The target is a bacterial putative pterin-4-alpha-carbinolamine dehydratase.

Target sequence: MSDLAQRECVPCKGGVPPLKGEKLEELARQLPDWEVVDEHHLRRKFRFGNFREALDFVNRVGELAEEQNHHPDICFGWGRVEITVFTHKIDGLTESDFIFAAKVDNL

Starting antibody Fv, numbered sequentially along each chain: VH: EVTLKESGPALVKPTQTLTLTCTFSGFSFNKYGESVGWIRQPPGKALEWLANIYYQDYKHYNPSLKNRLTISKDTSKNQVVLTMTNMDPVDTATYYCARDDGSGRTVWGQGTMVTVSS VL: DIQMTQSPSSLSASVGDRVTITCLASEDIDDDLAWYQQKPGKAPKLLIYAASRLESGVPSRFSGSGSGTDYTLTISSLQPEDFATYYCQQYYSHLLTFGGGTKVEIK

Folding the sequences together gives this model.
Amino acid sequence: MSDLAQRECVPCKGGVPPLKGEKLEELARQLPDWEVVDEHHLRRKFRFGNFREALDFVNRVGELAEEQNHHPDICFGWGRVEITVFTHKIDGLTESDFIFAAKVDNL
Amino acid sequence: EVTLKESGPALVKPTQTLTLTCTFSGFSFNKYGESVGWIRQPPGKALEWLANIYYQDYKHYNPSLKNRLTISKDTSKNQVVLTMTNMDPVDTATYYCARDDGSGRTVWGQGTMVTVSS
Amino acid sequence: DIQMTQSPSSLSASVGDRVTITCLASEDIDDDLAWYQQKPGKAPKLLIYAASRLESGVPSRFSGSGSGTDYTLTISSLQPEDFATYYCQQYYSHLLTFGGGTKVEIK
Repeated sequence: MSDLAQRECVPCKGGVPPLKGEKLEELARQLPDWEVVDEHHLRRKFRFGNFREALDFVNRVGELAEEQNHHPDICFGWGRVEITVFTHKIDGLTESDFIFAAKVDNL
Repeated sequence: EVTLKESGPALVKPTQTLTLTCTFSGFSFNKYGESVGWIRQPPGKALEWLANIYYQDYKHYNPSLKNRLTISKDTSKNQVVLTMTNMDPVDTATYYCARDDGSGRTVWGQGTMVTVSS
Repeated sequence: DIQMTQSPSSLSASVGDRVTITCLASEDIDDDLAWYQQKPGKAPKLLIYAASRLESGVPSRFSGSGSGTDYTLTISSLQPEDFATYYCQQYYSHLLTFGGGTKVEIK
């Protein structure tokens, strides 16, 4: 569905302003299941049948994060995972955050 | 496009076992969090969840009916099967199957009416 | 298990009216709530998931709000095709439960 998942995350240069406004909204429309919080981070909850399935998914997301060199915050428990992603270097959203989220949707 | 279709007998006698098959297309049932479940609705009454099965074969059952239900899948045939034992006239309902993509977004089949009558 | 109390059980309204339907969960369900529309002889149709997210193809006059235990479905301007029965459903627990339904009738 999303072109974003075919792209690669790139390192953020410091001093670049975070995505906001129309540019942010354009990318967000490509990721309807991800919440944009305060124009600062992306967040999505995932549900699973049990703890083992949630853990396996977390490990898959972790491998993706290492591959892309772009790392989310992950919180999980029995049958649930919540992923939060933003670019720490600029304390906000970059295109790589949306690329990463799109790849997670394909797992 | 995700679609699901329920099939099985329209009439079942009391005490018999009901077997319903959900045949699906538009997804491979191989994604984390994906599930297929069964819901029923007696005529004029509310929806009641029965069971669901996840792609890695984990299952949940409605506790009030768990002794009577078995859910299974055959991914090579794109099918999910529900069996319900010891049918009774109060089990007369429309039976639906539905797919959840893991986020609470569901697609439902059209339903199949099952009448339990002697 | 989580009990879903839906109110009212029925209501009468005119085309153009603002309609609200409430759903009360017996415990916090963390926005894991869906709203369904069902017309006679048809399968339920998903309107809203994650408490407030509009499913694709659903008219924008439908909206969901609330958090914790209290959730609301709103139809901002009732249309002739909106006369139906509406159900809330929690999916926070793996033991899924539905509200009792709200029948919306033409006045």

Every structure and outcome here is computed, not measured.

Q: Heavy-chain Tyr58, in CDR-H2, rests against target loop residues Gly49 and Asn50. What does Tyr58Ala do to binding?

A: Predicted binding improves greatly, making this the best design so far. Alanine still touches Gly49, and its backbone hydrogen-bonds to target Glu53. Heavy-chain Tyr32 and Gln56 also gain hydrogen bonds, so removing the ring may let the heavy chain settle closer.

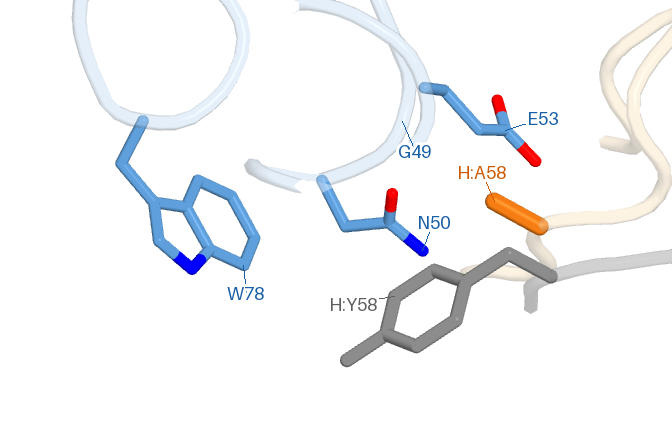
Heavy-chain Tyr58Ala (old side chain gray, new orange), with target Gly49, Asn50 and Glu53 in blue. These views use one predicted model apiece and draw its polar contacts as dashes; only those that persist from model to model count as bonds in the text.

Q: Heavy-chain Gln56 touches target Phe48 and hydrogen-bonds to the backbone of Glu53, in a helix. Is binding weaker or stronger with Gln56His?

A: Weaker, by prediction, so glutamine stays. Histidine contacts Glu53 but leaves Phe48, and heavy-chain Ala58 loses its hydrogen bond. A rigid ring may fit less easily than a flexible chain.

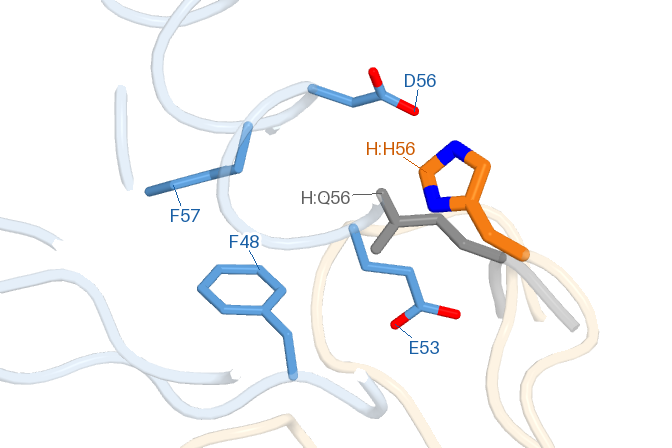
Heavy-chain Gln56His, with target Phe48 and Glu53.

Q: Heavy-chain Tyr54 lies against target Phe48 and Gly49. Does Tyr54Ser make the complex less stable?

A: No, modelled stability is about the same, and tyrosine is retained. Serine trades the packing for a hydrogen bond to target Glu53, which may compensate.

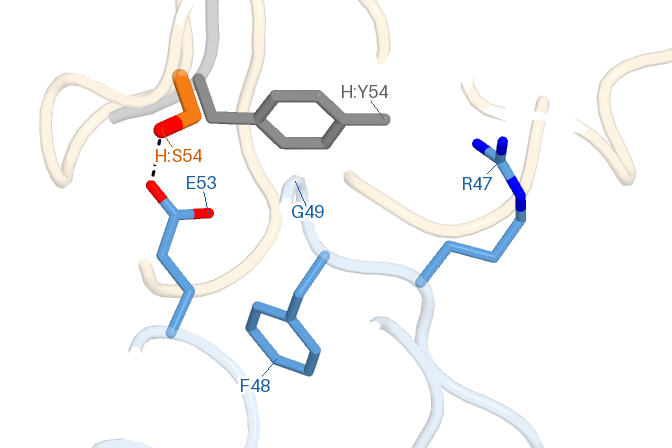
Heavy-chain Tyr54Ser, with target Phe48, Gly49 and Glu53.

Q: Heavy-chain Gly33 grazes target Arg47 and Phe48, heavy-chain Gln56 meets Glu53, and light-chain Tyr92 leans on Arg80. Do Gly33Leu, Gln56Asp and Tyr92Trp together raise affinity?

A: No, predicted affinity falls sharply, and the design is dropped. Its placement is too uncertain to read contacts. Crowding by the larger residues or repulsion between aspartate and Glu53 could contribute.

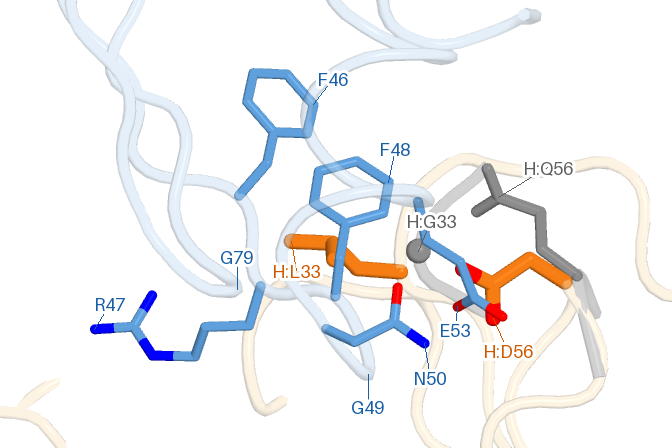
Heavy-chain Gln56Asp and Gly33Leu overlaid on the earlier pose, with target Arg47, Phe48 and Glu53.

Q: Heavy-chain Lys31 contacts the target's last residues, Asn106 and Leu107, while heavy-chain Tyr32 nestles among Phe48, Asp56, Phe57, Arg60 and Leu107. Light-chain Tyr91 brushes target Arg47. How would binding shift with Lys31Tyr, Tyr32Val and Tyr91Ser?

A: It is predicted to weaken greatly, so none is kept. No reliable arrangement emerges to explain why, though changing two neighbouring CDR-H1 contacts may unseat that loop.

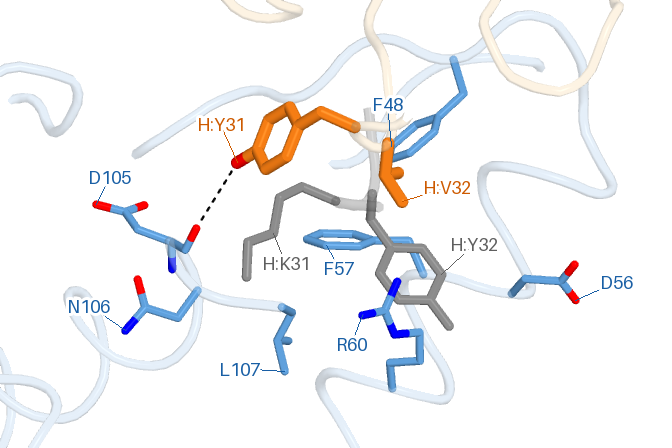
Heavy-chain Tyr32Val and Lys31Tyr, with target Phe57, Asn106 and Leu107.

Q: Heavy-chain Gln56 still spans target Phe48 and Glu53. What is the effect of Gln56Lys?

A: Predicted binding is essentially unchanged, and glutamine remains. Lysine lies against Glu53, and heavy-chain Gly33 gains a hydrogen bond while Ala58 and Gly102 lose theirs. The lost Ala58 bond therefore cannot by itself explain the histidine result.

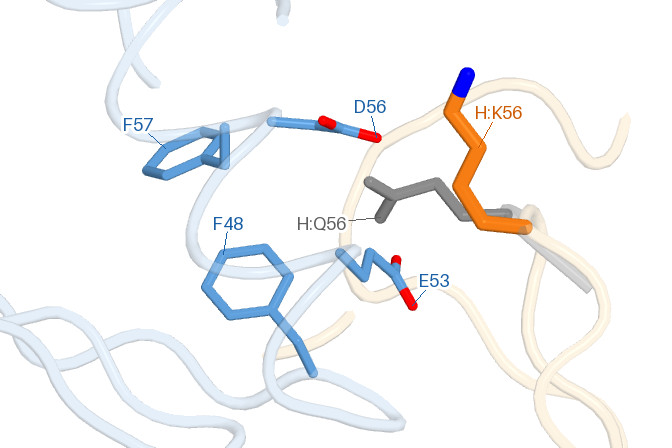
Heavy-chain Gln56Lys, with target Phe48 and Glu53.

Q: Light-chain Arg53, in CDR-L2, hydrogen-bonds to the backbone of target Asp33. Weaker or stronger with Arg53Ile?

A: Neither, in the prediction, so arginine stays. Isoleucine only skims target Pro32, suggesting that the bond contributes little.

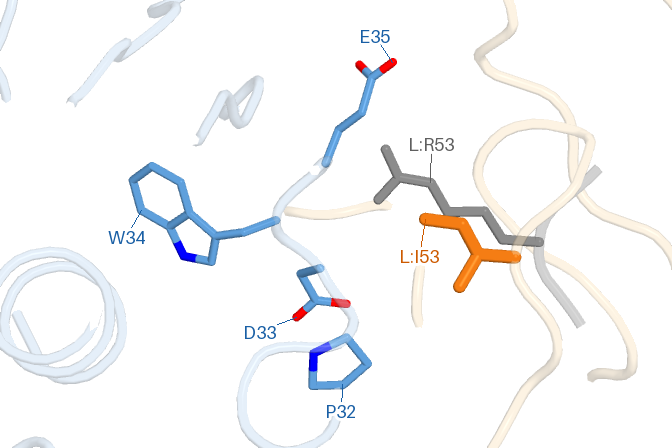
Light-chain Arg53Ile, with target Pro32 and Asp33.

Q: Heavy-chain Tyr32 occupies the patch around target Phe57, while light-chain Tyr92 and His94 touch target Arg80 and Trp78, respectively. Do Tyr32Trp, Tyr92Glu and His94Ile destabilise the complex?

A: Yes, computed stability drops, and all are discarded. Tryptophan and isoleucine preserve the old contacts, but glutamate leaves Arg80 to pair with target Arg47, and light-chain Asp32 loses its Arg80 salt bridge. Releasing Arg80 may be the cost, though no mutation is tested alone.

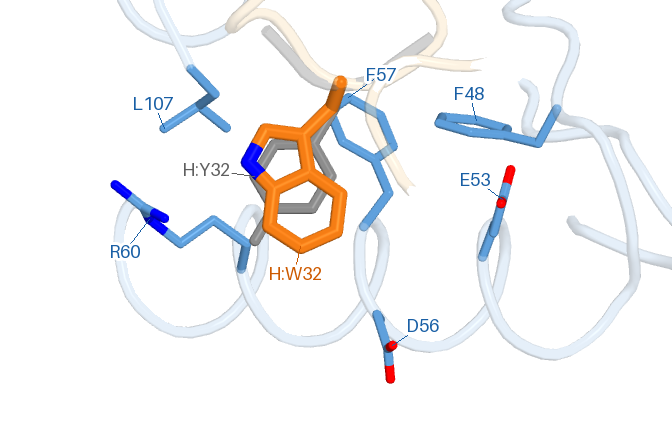
Heavy-chain Tyr32Trp, with target Phe48, Phe57 and Arg60.

Q: Heavy-chain Gly102, in CDR-H3, bonds backbone to backbone with target strand residue Arg47. Heavy-chain Asp57 grazes target Glu53, and light-chain framework Tyr49 grazes Pro32 and Asp33. Do Asp57Val, Gly102Trp and Tyr49Lys bring an affinity gain?

A: No, predicted affinity declines, and the design is set aside. Valine's backbone bonds to Glu53, while lysine finds no lasting partner. Tryptophan reaches target Arg44, Phe46, Phe48 and Phe57, but the Arg47 bond and some CDR-H1 contacts disappear, so its bulk may displace its neighbours.

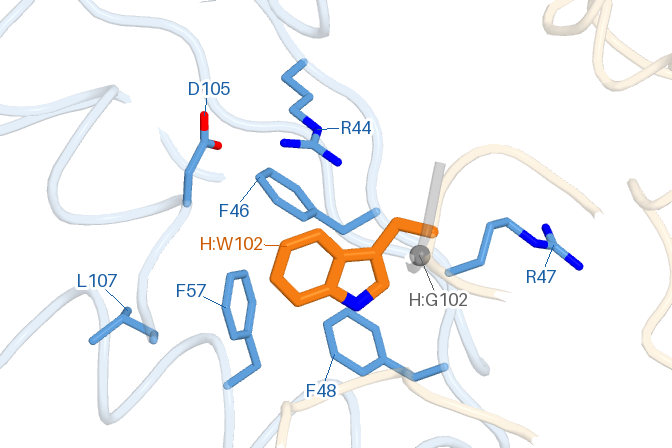
Heavy-chain Gly102Trp, with target Phe46, Arg47 and Phe48.

Q: Heavy-chain Asp101 sits near target Asp33, heavy-chain Tyr32 covers the Phe57 patch, and heavy-chain Gly104 makes no consistent contact. How would binding respond to Tyr32Phe, Asp101Asn and Gly104Pro?

A: It is expected to strengthen, and this becomes the best design so far. Phenylalanine keeps tyrosine's contacts, and proline adds none. Asparagine hydrogen-bonds to target Asp33 and Arg44, and heavy-chain Ser103 also bonds to Asp33. Relief of charge repulsion is a plausible reason, although the mutations are not separated.

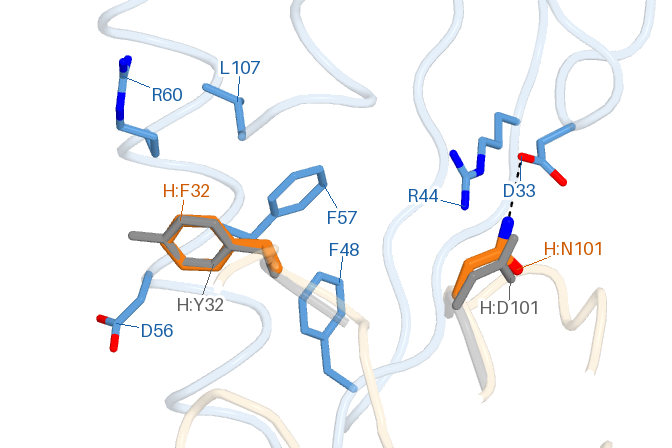
Heavy-chain Tyr32Phe and Asp101Asn, with target Asp33, Arg44 and Phe57.

Q: Heavy-chain Arg105 touches target Pro32 and forms a salt bridge with Asp33. What does Arg105Tyr do?

A: It impairs predicted binding, so arginine is kept. Tyrosine makes no stable contact, and heavy-chain Asn101, Gly102 and Ser103 lose hydrogen bonds. The positive charge probably anchors CDR-H3.

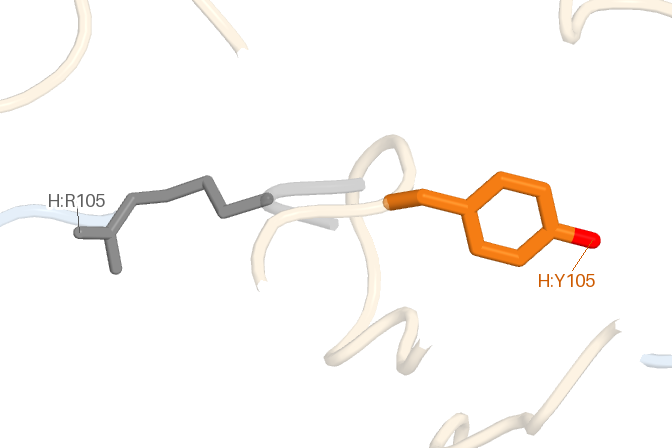
Heavy-chain Arg105Tyr, with the old binder overlaid on the new pose and no target residue near enough to draw.

Q: Light-chain Tyr91, in CDR-L3, only brushes target Arg47. Is binding weaker or stronger with Tyr91Pro?

A: Neither, as modelled, and tyrosine stays. Proline brushes Arg47 too, so the aromatic ring seems dispensable. Light-chain Asp32 loses its salt bridge to target Lys45 without evident cost.

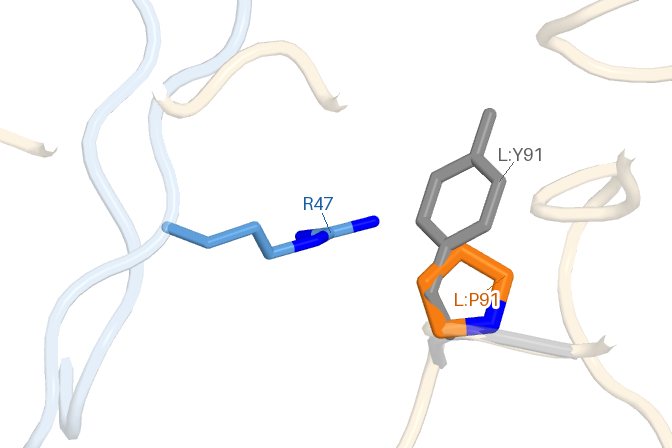
Light-chain Tyr91Pro, with target Arg47.

Q: Heavy-chain Asn30 has no regular partner, heavy-chain Phe32 fills the target's Phe57 patch, and heavy-chain Ser103 hydrogen-bonds to target Asp33 and Arg44. Do Asn30Ser, Phe32Leu and Ser103Asn loosen the association?

A: Yes, it is predicted to be less stable, and none carries forward. Ser30 stays unengaged, Leu32 lets go of target Phe48 and Asp56, and Asn103 loses serine's hydrogen bonds. Either loss could matter.

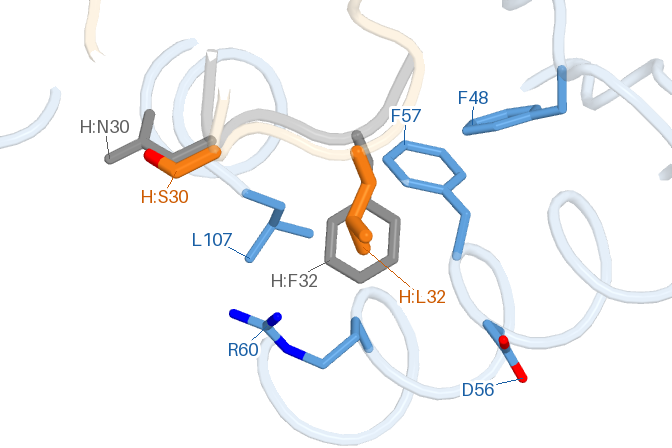
Heavy-chain Phe32Leu and Asn30Ser, with target Phe48, Asp56 and Phe57.

Q: Light-chain Asp32 forms salt bridges with target Lys45 and Arg80. Heavy-chain Lys31, beside the unengaged Asn30, rests on target Asn106 and Leu107. Does affinity rise with heavy-chain Asn30Val and Lys31Thr plus light-chain Asp32Tyr?

A: No, computed affinity drops steeply, and the design is rejected. Valine and threonine merely skim the target's end. Tyrosine lies against target Arg47 and Arg80 but cannot form salt bridges, a likely handicap on this basic surface.

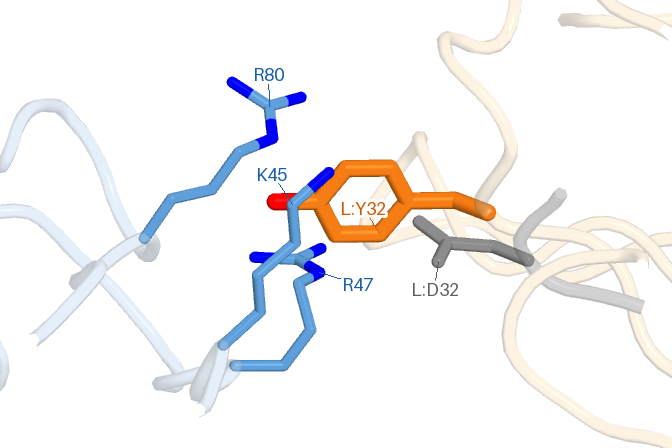
Light-chain Asp32Tyr, with target Lys45, Arg47 and Arg80.

Q: Heavy-chain Tyr54 and light-chain His94 both contact target Phe48 and Gly49, with His94 also reaching Trp78. Heavy-chain Ser103 bonds to target Asp33 and Arg44. How would binding shift with Tyr54Trp, Ser103Thr and His94Pro?

A: Hardly at all, by prediction, so the best design so far stands. Tryptophan adds a bond to target Arg47's backbone, threonine's hydroxyl appears to stand in for serine's, and proline retains only Trp78. Gains and losses may cancel.

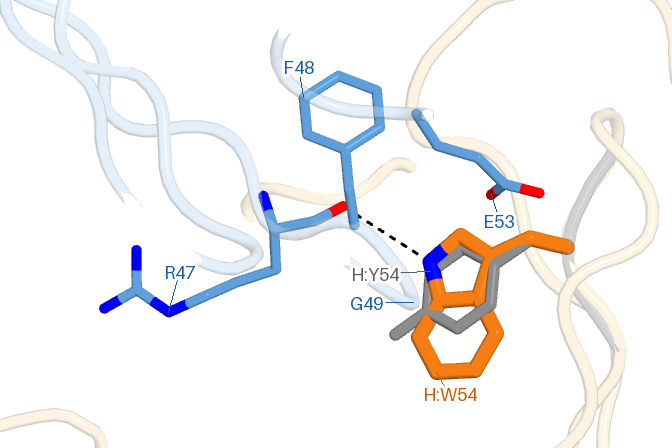
Heavy-chain Tyr54Trp, with target Arg47, Phe48 and Gly49.

Q: Heavy-chain Phe32 covers the target's Phe57 patch, heavy-chain Tyr54 meets Phe48 and Gly49, and heavy-chain Pro104 has no lasting contact. What follows from Phe32Ala, Tyr54Phe and Pro104Gly?

A: Predicted binding improves, giving a new best design so far. Alanine touches less of the target but keeps Phe48, Phe57 and a backbone bond to Leu107, while Phe54 packs as tyrosine did. Heavy-chain Ser103 swaps target Asp33 for the Lys45 backbone, and heavy-chain Gln56 loses a hydrogen bond. These contacts do not clearly explain the gain.

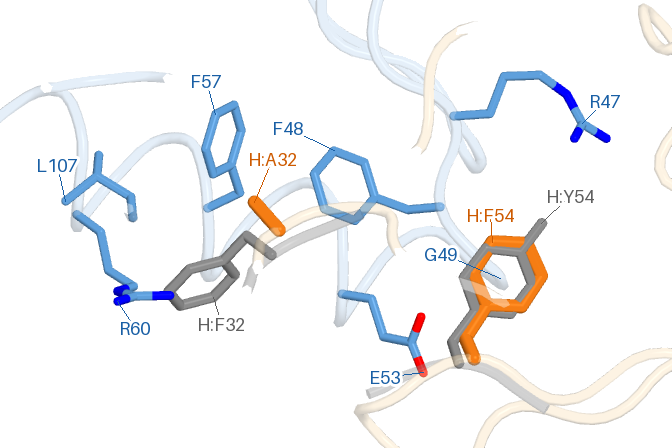
Heavy-chain Phe32Ala and Tyr54Phe, with target Phe48, Gly49, Phe57 and Leu107.

Q: Light-chain Arg53 now hydrogen-bonds to the backbones of target Pro32 and Trp34. Weaker or stronger with Arg53Tyr?

A: Neither is predicted, and the mutation is not adopted. Tyrosine bonds to target Glu35 instead, again suggesting a tolerant position.

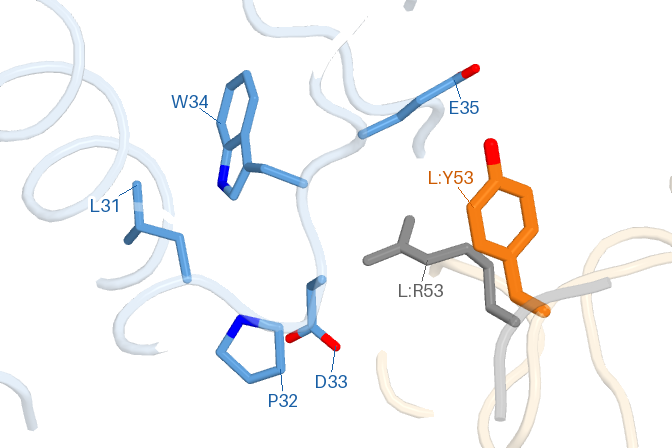
Light-chain Arg53Tyr, with target Pro32, Trp34 and Glu35.

The best design overall carries heavy-chain Tyr32Ala, Tyr54Phe, Tyr58Ala and Asp101Asn. Its interface is confidently modelled, and it is predicted to bind far better than the starting antibody.

Final sequence: VH: EVTLKESGPALVKPTQTLTLTCTFSGFSFNKAGESVGWIRQPPGKALEWLANIFYQDAKHYNPSLKNRLTISKDTSKNQVVLTMTNMDPVDTATYYCARDNGSGRTVWGQGTMVTVSS VL: DIQMTQSPSSLSASVGDRVTITCLASEDIDDDLAWYQQKPGKAPKLLIYAASRLESGVPSRFSGSGSGTDYTLTISSLQPEDFATYYCQQYYSHLLTFGGGTKVEIK

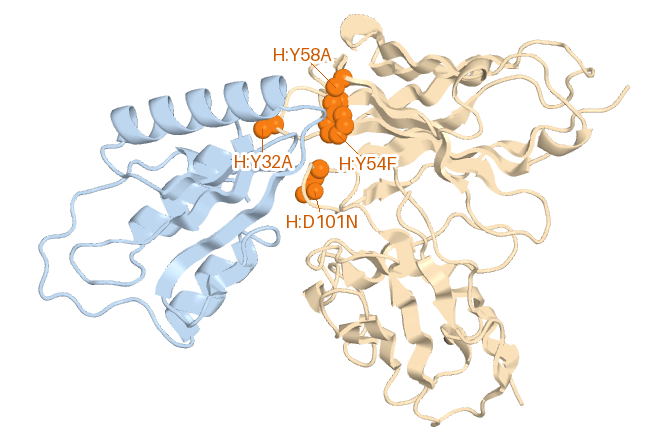
The final complex, with the target pale blue, the binder pale orange and side chains that differ from the start as orange spheres.

Against this target, the predictions favor matching the local charge. Near target Asp33, that means a positive heavy-chain Arg105, apparently helped by neutral Asn101 and a small hydroxyl side chain at 103. Near target Lys45, light-chain Asp30 and Asp32 supply the negative charge.

Around target Phe48 and Gly49, they favor a small residue at heavy-chain 58, the clearest single gain, and a flexible one at 56. Heavy-chain 32 and Gly102 hold target Leu107 and Arg47 through backbone bonds, and 32 needs no ring in the final setting. Heavy-chain 54 and light-chain 53 and 91 tolerate variety.

The predictions argue against histidine at heavy-chain 56 and tyrosine at 105. Less firmly, because the evidence comes from combined mutations, they discourage acids facing target Asp33 or Glu53, bulk at heavy-chain Gly33 or Gly102, and replacing heavy-chain Lys31 or light-chain Asp32 or Tyr92.